Reading the interface between an antibody Fv and a MoaD/ThiS family protein

The target is a MoaD/ThiS family protein from Methanomicrobiaceae, possibly one domain of a longer chain: MVSIEITVFARFKETFGGLRKLEISEDKCRDFSVKDALLKLCSETEGGYEVLFDSDEEILDSVLLMHNKKRISAGDADDIIIQDGDGIVLYPPVSGG
The binder is an antibody Fv, and this is its starting sequence, VH then VL: VH: EVQLLQSGAELVRPGALVKLSCKASGFDITDLDHHWVKQRPEQGLEWFGWIINDIGIAIYDPKFQGKASITADTSSNTAYLQLSSLTSEDTAVYYCAGDEQDDSEIEYWGQGTSVTVSS VL: DVLMTQTPLSLPVSLGDQASISCRSSQSLLQYDGNNYLEWYLQKPGQSPKLLIYKASNRDSGVPDRFSGSGSGTDFTLKISRVEAEDLGVYYCFQNRSVYLTFGGGTKLEIK

Structure prediction before any mutation:
Amino acid sequence: MVSIEITVFARFKETFGGLRKLEISEDKCRDFSVKDALLKLCSETEGGYEVLFDSDEEILDSVLLMHNKKRISAGDADDIIIQDGDGIVLYPPVSGG
Amino acid sequence: EVQLLQSGAELVRPGALVKLSCKASGFDITDLDHHWVKQRPEQGLEWFGWIINDIGIAIYDPKFQGKASITADTSSNTAYLQLSSLTSEDTAVYYCAGDEQDDSEIEYWGQGTSVTVSS
Amino acid sequence: DVLMTQTPLSLPVSLGDQASISCRSSQSLLQYDGNNYLEWYLQKPGQSPKLLIYKASNRDSGVPDRFSGSGSGTDFTLKISRVEAEDLGVYYCFQNRSVYLTFGGGTKLEIK
């Protein structure tokens, strides 16, 4: 069993709450990306999909991500396979203007 | 050169609250992430949280949630640690430390702030 | 949380000896990018910790080449080929792979 934490900030808290834990069987996580973790989070949360993804299953520009301590892009999210104990941080862009 | 300068020693009573500061110089703190590390007398180092300074997001070891509050003020180039409901177990030296964003290694360390909780 | 176990707790040496310190983690520190997120720190008496090694084997700037780090996954070693007086203090391994970062318990390097 692989366990990860998703920490959610700012306006995303209204949809997802603050902290979410996801459990994935080890058989299923061999190809389980950060993006797949976000899709799983959305499947467990009413209204979650429209907050994080567009109609083409692409992560919205309004969704910024960290994997552990590193900021990652939407492309990275599809390519990074989760490991037990991983953390994901969801936050909106800093509004500079 | 990057320096982290921490506030002076604190002698406080049980149940009190203390706020420690960590001022960066030689770097804008929006280019650093700050970590906080506790070291009790004659004991080892214990990391308990960090803050992503440019967006103000703090992440805590669960053991320190409710005890510690980590913040940053980018206008004063200063990170802060607030400790609440102090007990004798909080008597320690508290280090602030920093890594450059997108790096993993914690390169910069403050001199530490001694907090003594006595009745 | 990732547990970090250092051995030995105390390592008495004579100057000029080789020293070897072991660190084991409860989870692999190897990430998808091929790096092991393991650091070594030295804390001299009365001083702040100082970074020696990052990503298991890379020396930080200014660290003498008598210090070397090795290992992968869950088992890591710090070696000092010829101990000098300035090397005395407490050595800590530290993992920064996970969301919650963890120090080992420390190894005190001291003179016999």

Structures and outcomes here are all computed; nothing was measured, so every gain or loss in binding is a prediction. Residues are numbered sequentially along each chain as shown, not by an antibody scheme.

The site on the target combines strand residues (E5, T7, M66, H67, G87, V89, Y91) with loop residues (F9, N68 to R71, I80, Q83 to D86, V94). In the starting model, VH covered the greasy part: W50 and I52 sat on M66, I55 on Y91 and V94, and I57 on F9 and Y91. VH also met the basic loop, with D99 pairing with K69 and D54 with R71. VL covered the rest. Its R97 paired with D86, Y100 bonded to E5, V99 lay on G87, and Y32 rested on H67 and I80.

The first mutant carried VH D99K. It is predicted to be neutral, so the starting design remained the current lead. D99 in CDR-H3 had a salt bridge with the target's K69, and K99 made no lasting contact. Lysine cannot pair with another lysine, so the unchanged prediction suggests that this salt bridge was not essential by itself.

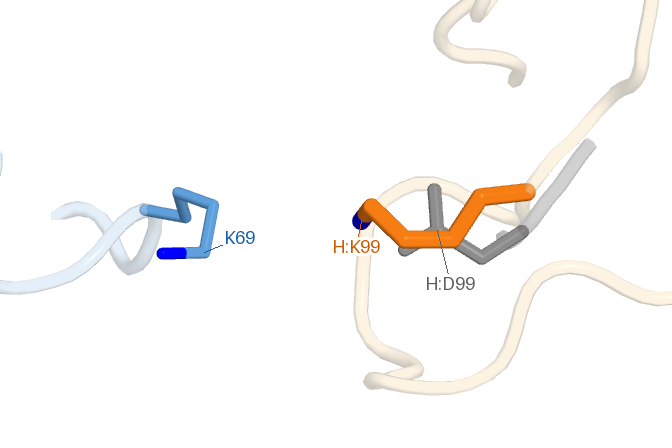
VH D99K beside the target's K69, with the old side chain in gray, the new one in orange and the target in blue. Here and below, any dashes link polar atoms that lie close in one sampled model; the discussion ignores those that don't recur across predictions.

The next mutant paired VH A58S with VL D33E. It is predicted to be strongly deleterious, and neither swap was kept. A58 in CDR-H2 only grazed the target's F9, and D33 in CDR-L1 had no stable partner. The model could not place the mutant with confidence, and these contacts do not explain why.

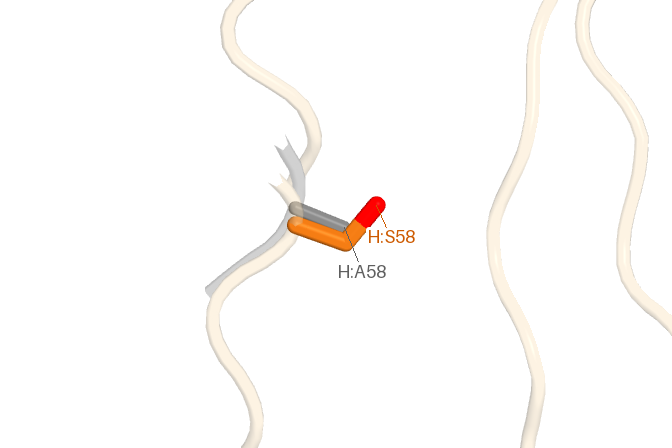
VH A58S laid onto the earlier design's pose, with no target residue close enough to be drawn.

VH D99N was then tried together with VL Y37K. The pair is predicted to be strongly deleterious, and the lead stood. Asparagine gives up the charge that met K69, but D99K had done the same without harm. Y37 in CDR-L1 lay near the target's K70, so a lysine there may have added repulsion. The two swaps were not separated.

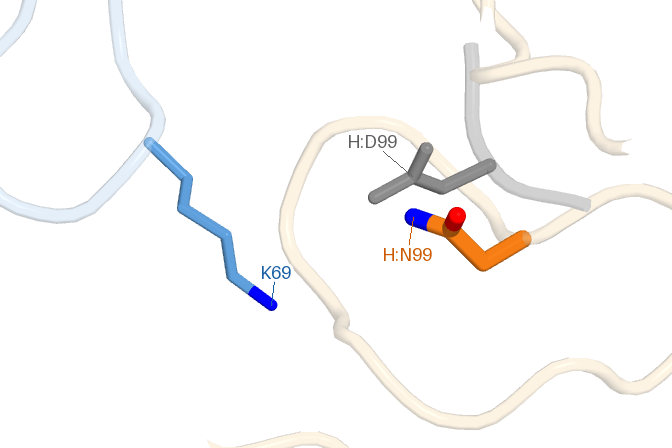
VH D99N beside the target's K69.

Another mutant combined VH D33N, D54M and D102E with VL R97L. It is predicted to be strongly deleterious, and none of the four was carried forward. R97 in CDR-L3 had a salt bridge with the target's D86, and its side chain bonded to the backbone of D84. Leucine, uncharged and nonpolar, can do neither, which may have contributed. D54 also lost its charge opposite R71, so the blame cannot be assigned.

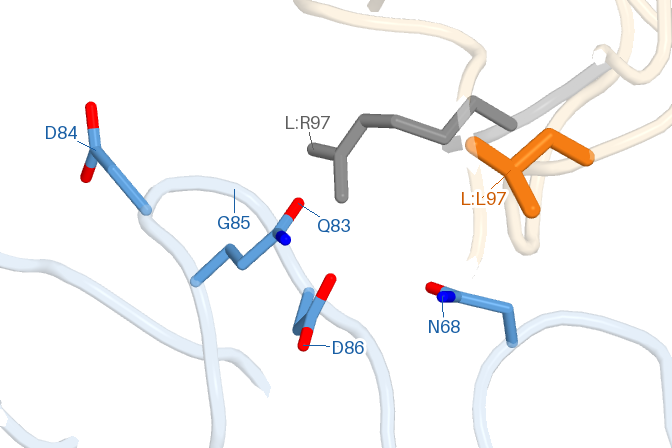
VL R97L with the target's N68, Q83, D84, G85 and D86.

VL L30I was tested alone and is predicted to be neutral; the lead did not change. Residue 30 in CDR-L1 reaches the target's Q83 through its own backbone, and that hydrogen bond was there before and after. Leucine and isoleucine are similar in size and equally greasy, which fits the lack of effect.

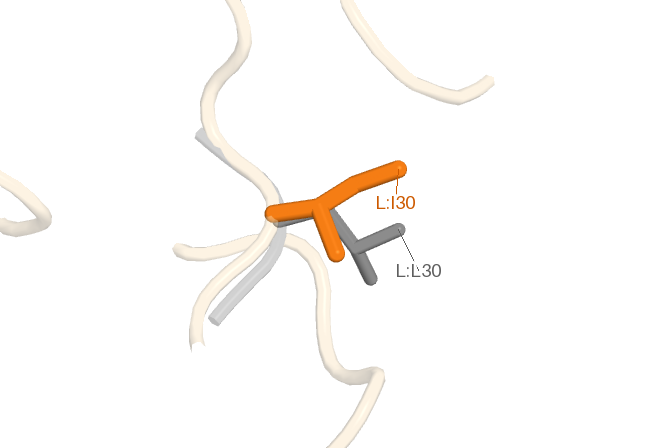
VL L30I, with no target residue close enough to be drawn.

Next came VH E100R with VL S98G. This mutant is predicted to be beneficial and became the current lead, carrying both swaps forward. VH residue 100 had no stable target contact in either form. In CDR-L3, S98 gave up a side-chain hydrogen bond to the backbone of G85, and G98 sat only loosely by N68 and K69. Elsewhere, VH D102 gained a salt bridge with R71. That new charge pairing may have helped, though neither swap can be credited alone.

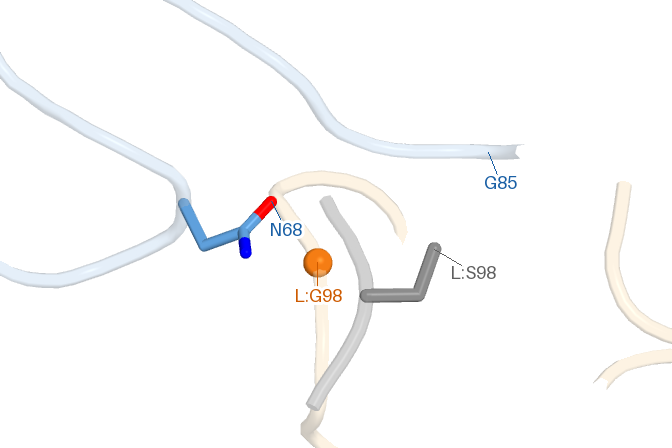
VL S98G with the target's N68 and G85.

Four VH swaps followed together: I52A, I55K, I57R and D103N. The mutant is predicted to be strongly deleterious, and the lead held. The three isoleucines of CDR-H2 had covered M66, F9, Y91 and V94 on the target. Putting two positive charges and a small alanine against that largely greasy surface probably cost favorable packing, but the group does not show which swap mattered most.

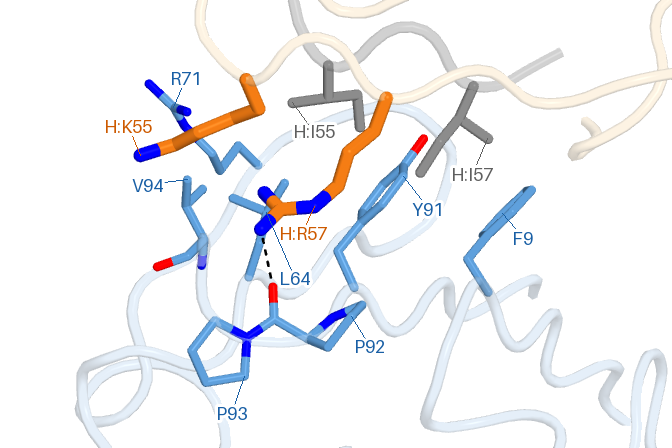
VH I57R and I55K with the target's F9, L64, R71, Y91, P92, P93 and V94.

VH D54Y, I55M and D99W were then joined by VL N96Y. The result is predicted to be strongly deleterious, and nothing was kept. D54 had paired with R71, D99 with K69, and I55 had rested on Y91 and V94, while N96 lay close to K69. Three of the swaps bring in large aromatic rings, so crowding is a reasonable guess, but no single swap can be singled out.

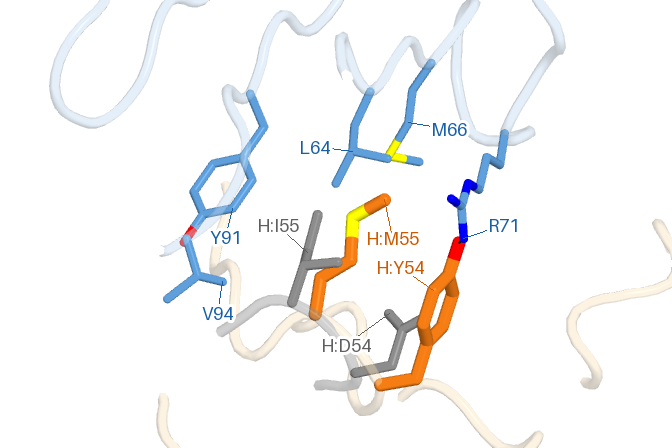
VH I55M and D54Y with the target's L64, M66, R71, Y91 and V94.

A further mutant carried VH A58K and VL G98P. It is predicted to be strongly deleterious, and the lead was unchanged. A58 lay lightly against F9, where lysine would bring length and charge to an aromatic neighbor. G98 sat near N68 and K69, and proline is the bulkier residue. Either swap could have done the damage.

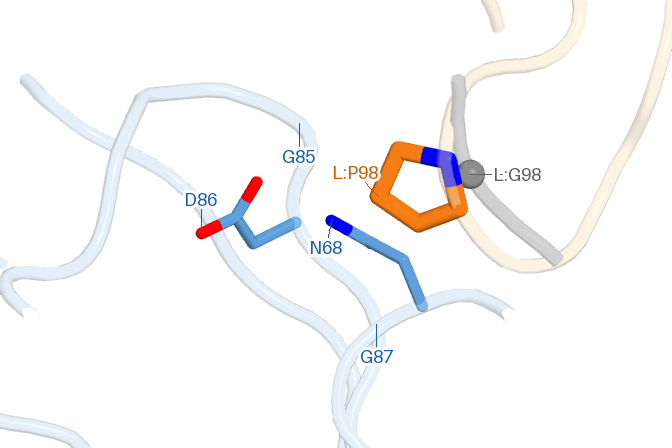
VL G98P laid onto the earlier design's pose, with the target's N68, G85, D86 and G87.

VL G98H was tried by itself. It is predicted to be deleterious, so G98 stayed. The histidine did find partners, lying against G85 and bonding to its backbone. Meanwhile VH D33, Q101 and D102 all lost their contacts with R71. The larger side chain may have disturbed the fit, at a cost its own contacts did not repay.

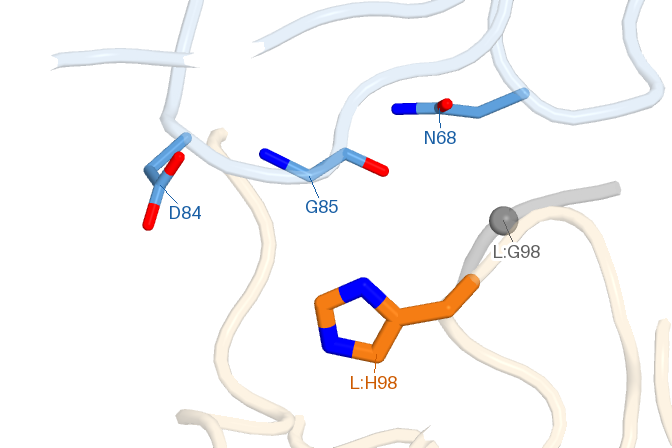
VL G98H with the target's N68, D84 and G85.

Another group held VH D99R, Q101I and D102T with VL Y100F. It is predicted to be strongly deleterious, and the lead remained in place. D102 had a salt bridge with R71, Q101 lay on the same arginine, and Y100 in CDR-L3 bonded to E5. Threonine has no charge and phenylalanine no hydroxyl, so lost polar contacts are a likely part of the problem, with the shares unknown.

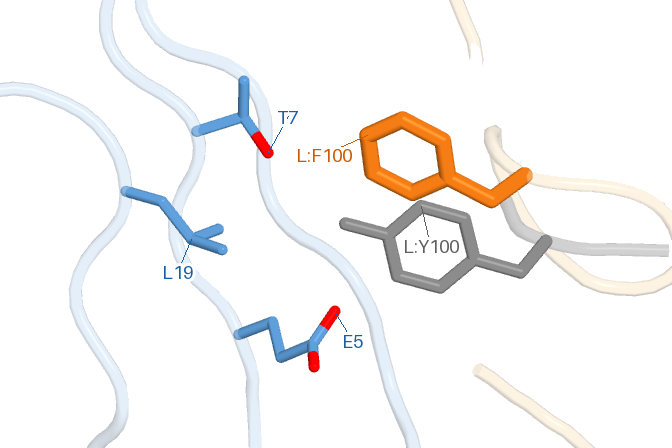
VL Y100F with the target's E5, T7 and L19.

VH D31K, D33Y and D54E were then combined with VL Q31D. The mutant is predicted to be beneficial and became the current lead with all four swaps. The salt bridges of VH D33, D54 and D102 with R71 disappeared, as did Q101's contact there. In return, Y33 in CDR-H1 packed against M66 and K69, and its side chain bonded to the backbone of K69. VL N96 also gained a hydrogen bond to K69. VL D31 replaced a glutamine bonded to N68 and left a negative charge near D86, a possible drawback. VH K31 touched nothing steadily. The aromatic ring at 33 may account for some of the gain, but it was not tested alone.

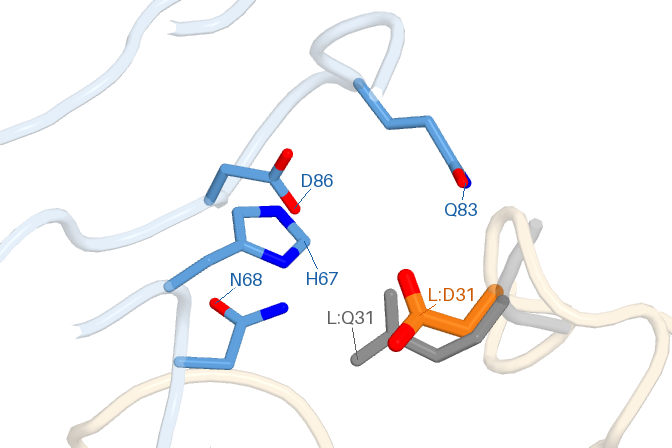
VL Q31D with the target's H67, N68, Q83 and D86.

VH I59V was a single swap in CDR-H2. It is predicted to be deleterious, and I59 was retained. The isoleucine had only light contact with the target's V89, and the valine had no stable contact at all. Valine is smaller, so it probably fills this greasy spot less well.

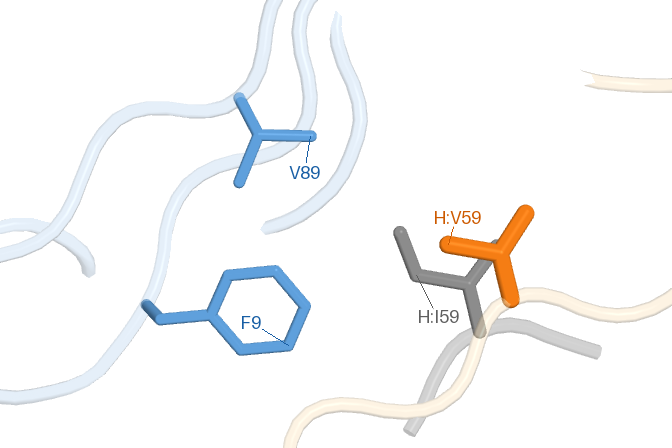
VH I59V with the target's F9 and V89.

VH A58P was paired with VL Y100V. The pair is predicted to be deleterious, and neither entered the lead. P58 gained only a light touch on F9, while V100 lost both the hydrogen bond and the packing that Y100 had with E5. Valine is smaller and cannot form that side-chain bond, which probably hurt, although the proline's effect is not known separately.

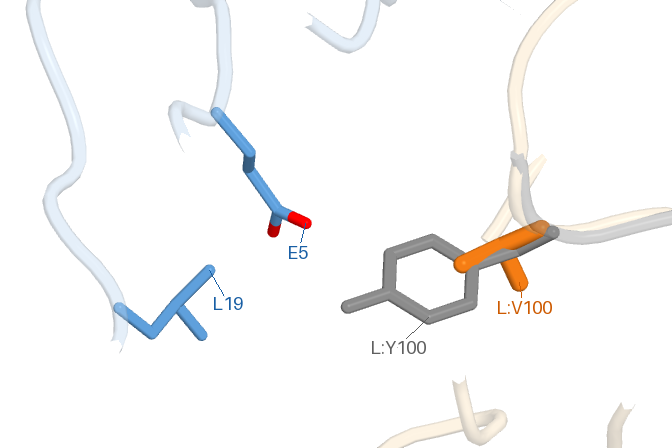
VL Y100V with the target's E5 and L19.

VH S104Y came with VL V99S. This mutant is predicted to be deleterious, so the lead stayed as it was. S104 in CDR-H3 had used its backbone to bond to K69; Y104 lay against K69 and K70 instead. In CDR-L3, V99 had packed on N68 and G87, and S99 made only faint contacts around them. The smaller, more polar serine may suit that surface less, but the swaps were not tested apart.

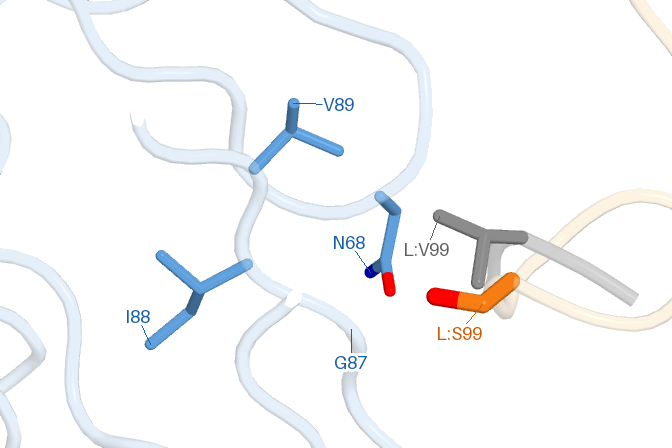
VL V99S with the target's N68, G87, I88 and V89.

VH I57G was made alone. It is predicted to be beneficial and became the current lead. I57 had packed on F9, and the glycine only grazed it. Its neighbors picked up contacts: I55 on F9, I59 on T7 and E54 on V94. Removing a bulky side chain may have given them room.

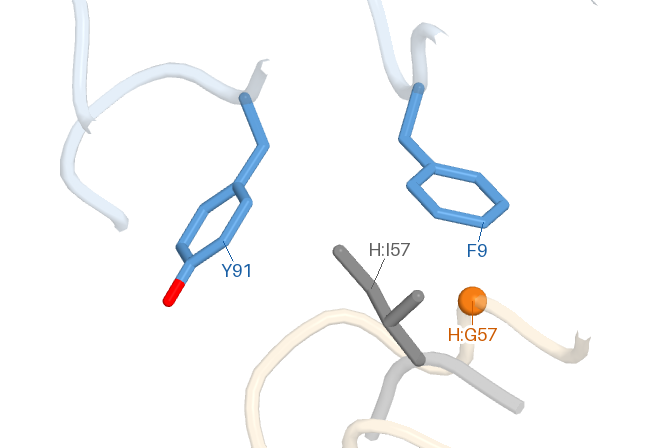
VH I57G with the target's F9 and Y91.

That mutant is the overall best. It carries VH D31K, D33Y, D54E, I57G and E100R, and VL Q31D and S98G, and its predicted binding is far better than that of the starting design: VH: EVQLLQSGAELVRPGALVKLSCKASGFDITKLYHHWVKQRPEQGLEWFGWIINEIGGAIYDPKFQGKASITADTSSNTAYLQLSSLTSEDTAVYYCAGDRQDDSEIEYWGQGTSVTVSS VL: DVLMTQTPLSLPVSLGDQASISCRSSQSLLDYDGNNYLEWYLQKPGQSPKLLIYKASNRDSGVPDRFSGSGSGTDFTLKISRVEAEDLGVYYCFQNRGVYLTFGGGTKLEIK

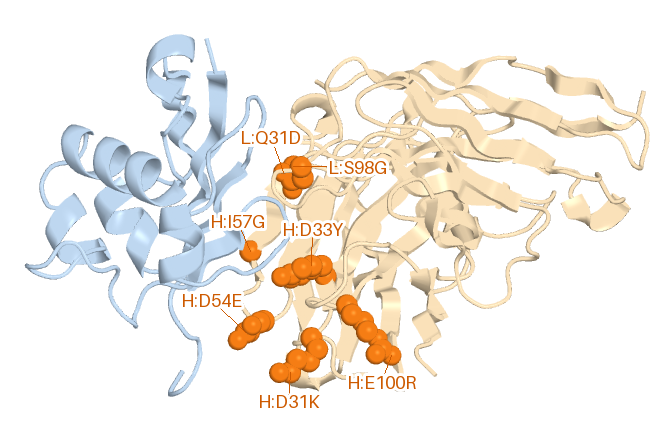
The whole final complex, with the target in pale blue, the binder in pale orange and the side chains that differ from the start as orange spheres.

What does this target want from a binder? The predictions favor greasy and aromatic VH side chains over M66, F9, Y91 and T7. W50, I52, I55, I59 and Y33 fill that role in the final model. Trimming I59 to valine was unfavorable by itself, while position 57 did better as glycine, so more bulk is not always better. Charge at 55 and 57 is best avoided, though it was only tested within a losing group. Alanine at 58 is the safe choice, since serine, lysine and proline each appeared in mutants that lost ground.

Around the basic loop, the predictions ask for less charge pairing than one might expect. The D99 to K69 salt bridge could go without a predicted cost, and the lead improved even as its salt bridges to R71 vanished. Still, other changes at D99 and D102 sat in losing groups, so these positions are not free.

On VL, the predictions favor keeping R97 for D86 and the backbone of D84, Y100 for E5, and V99 for N68 and G87. Their replacements all fell in losing groups, so the support is suggestive. Position 98 seems to want a very small residue, as histidine alone was unfavorable. Position 30 accepts either leucine or isoleucine. Lysine at 37, facing K70, is a risk, and the acid at 31 remains an open question: it bonds to N68 in the final model but still sits near D86.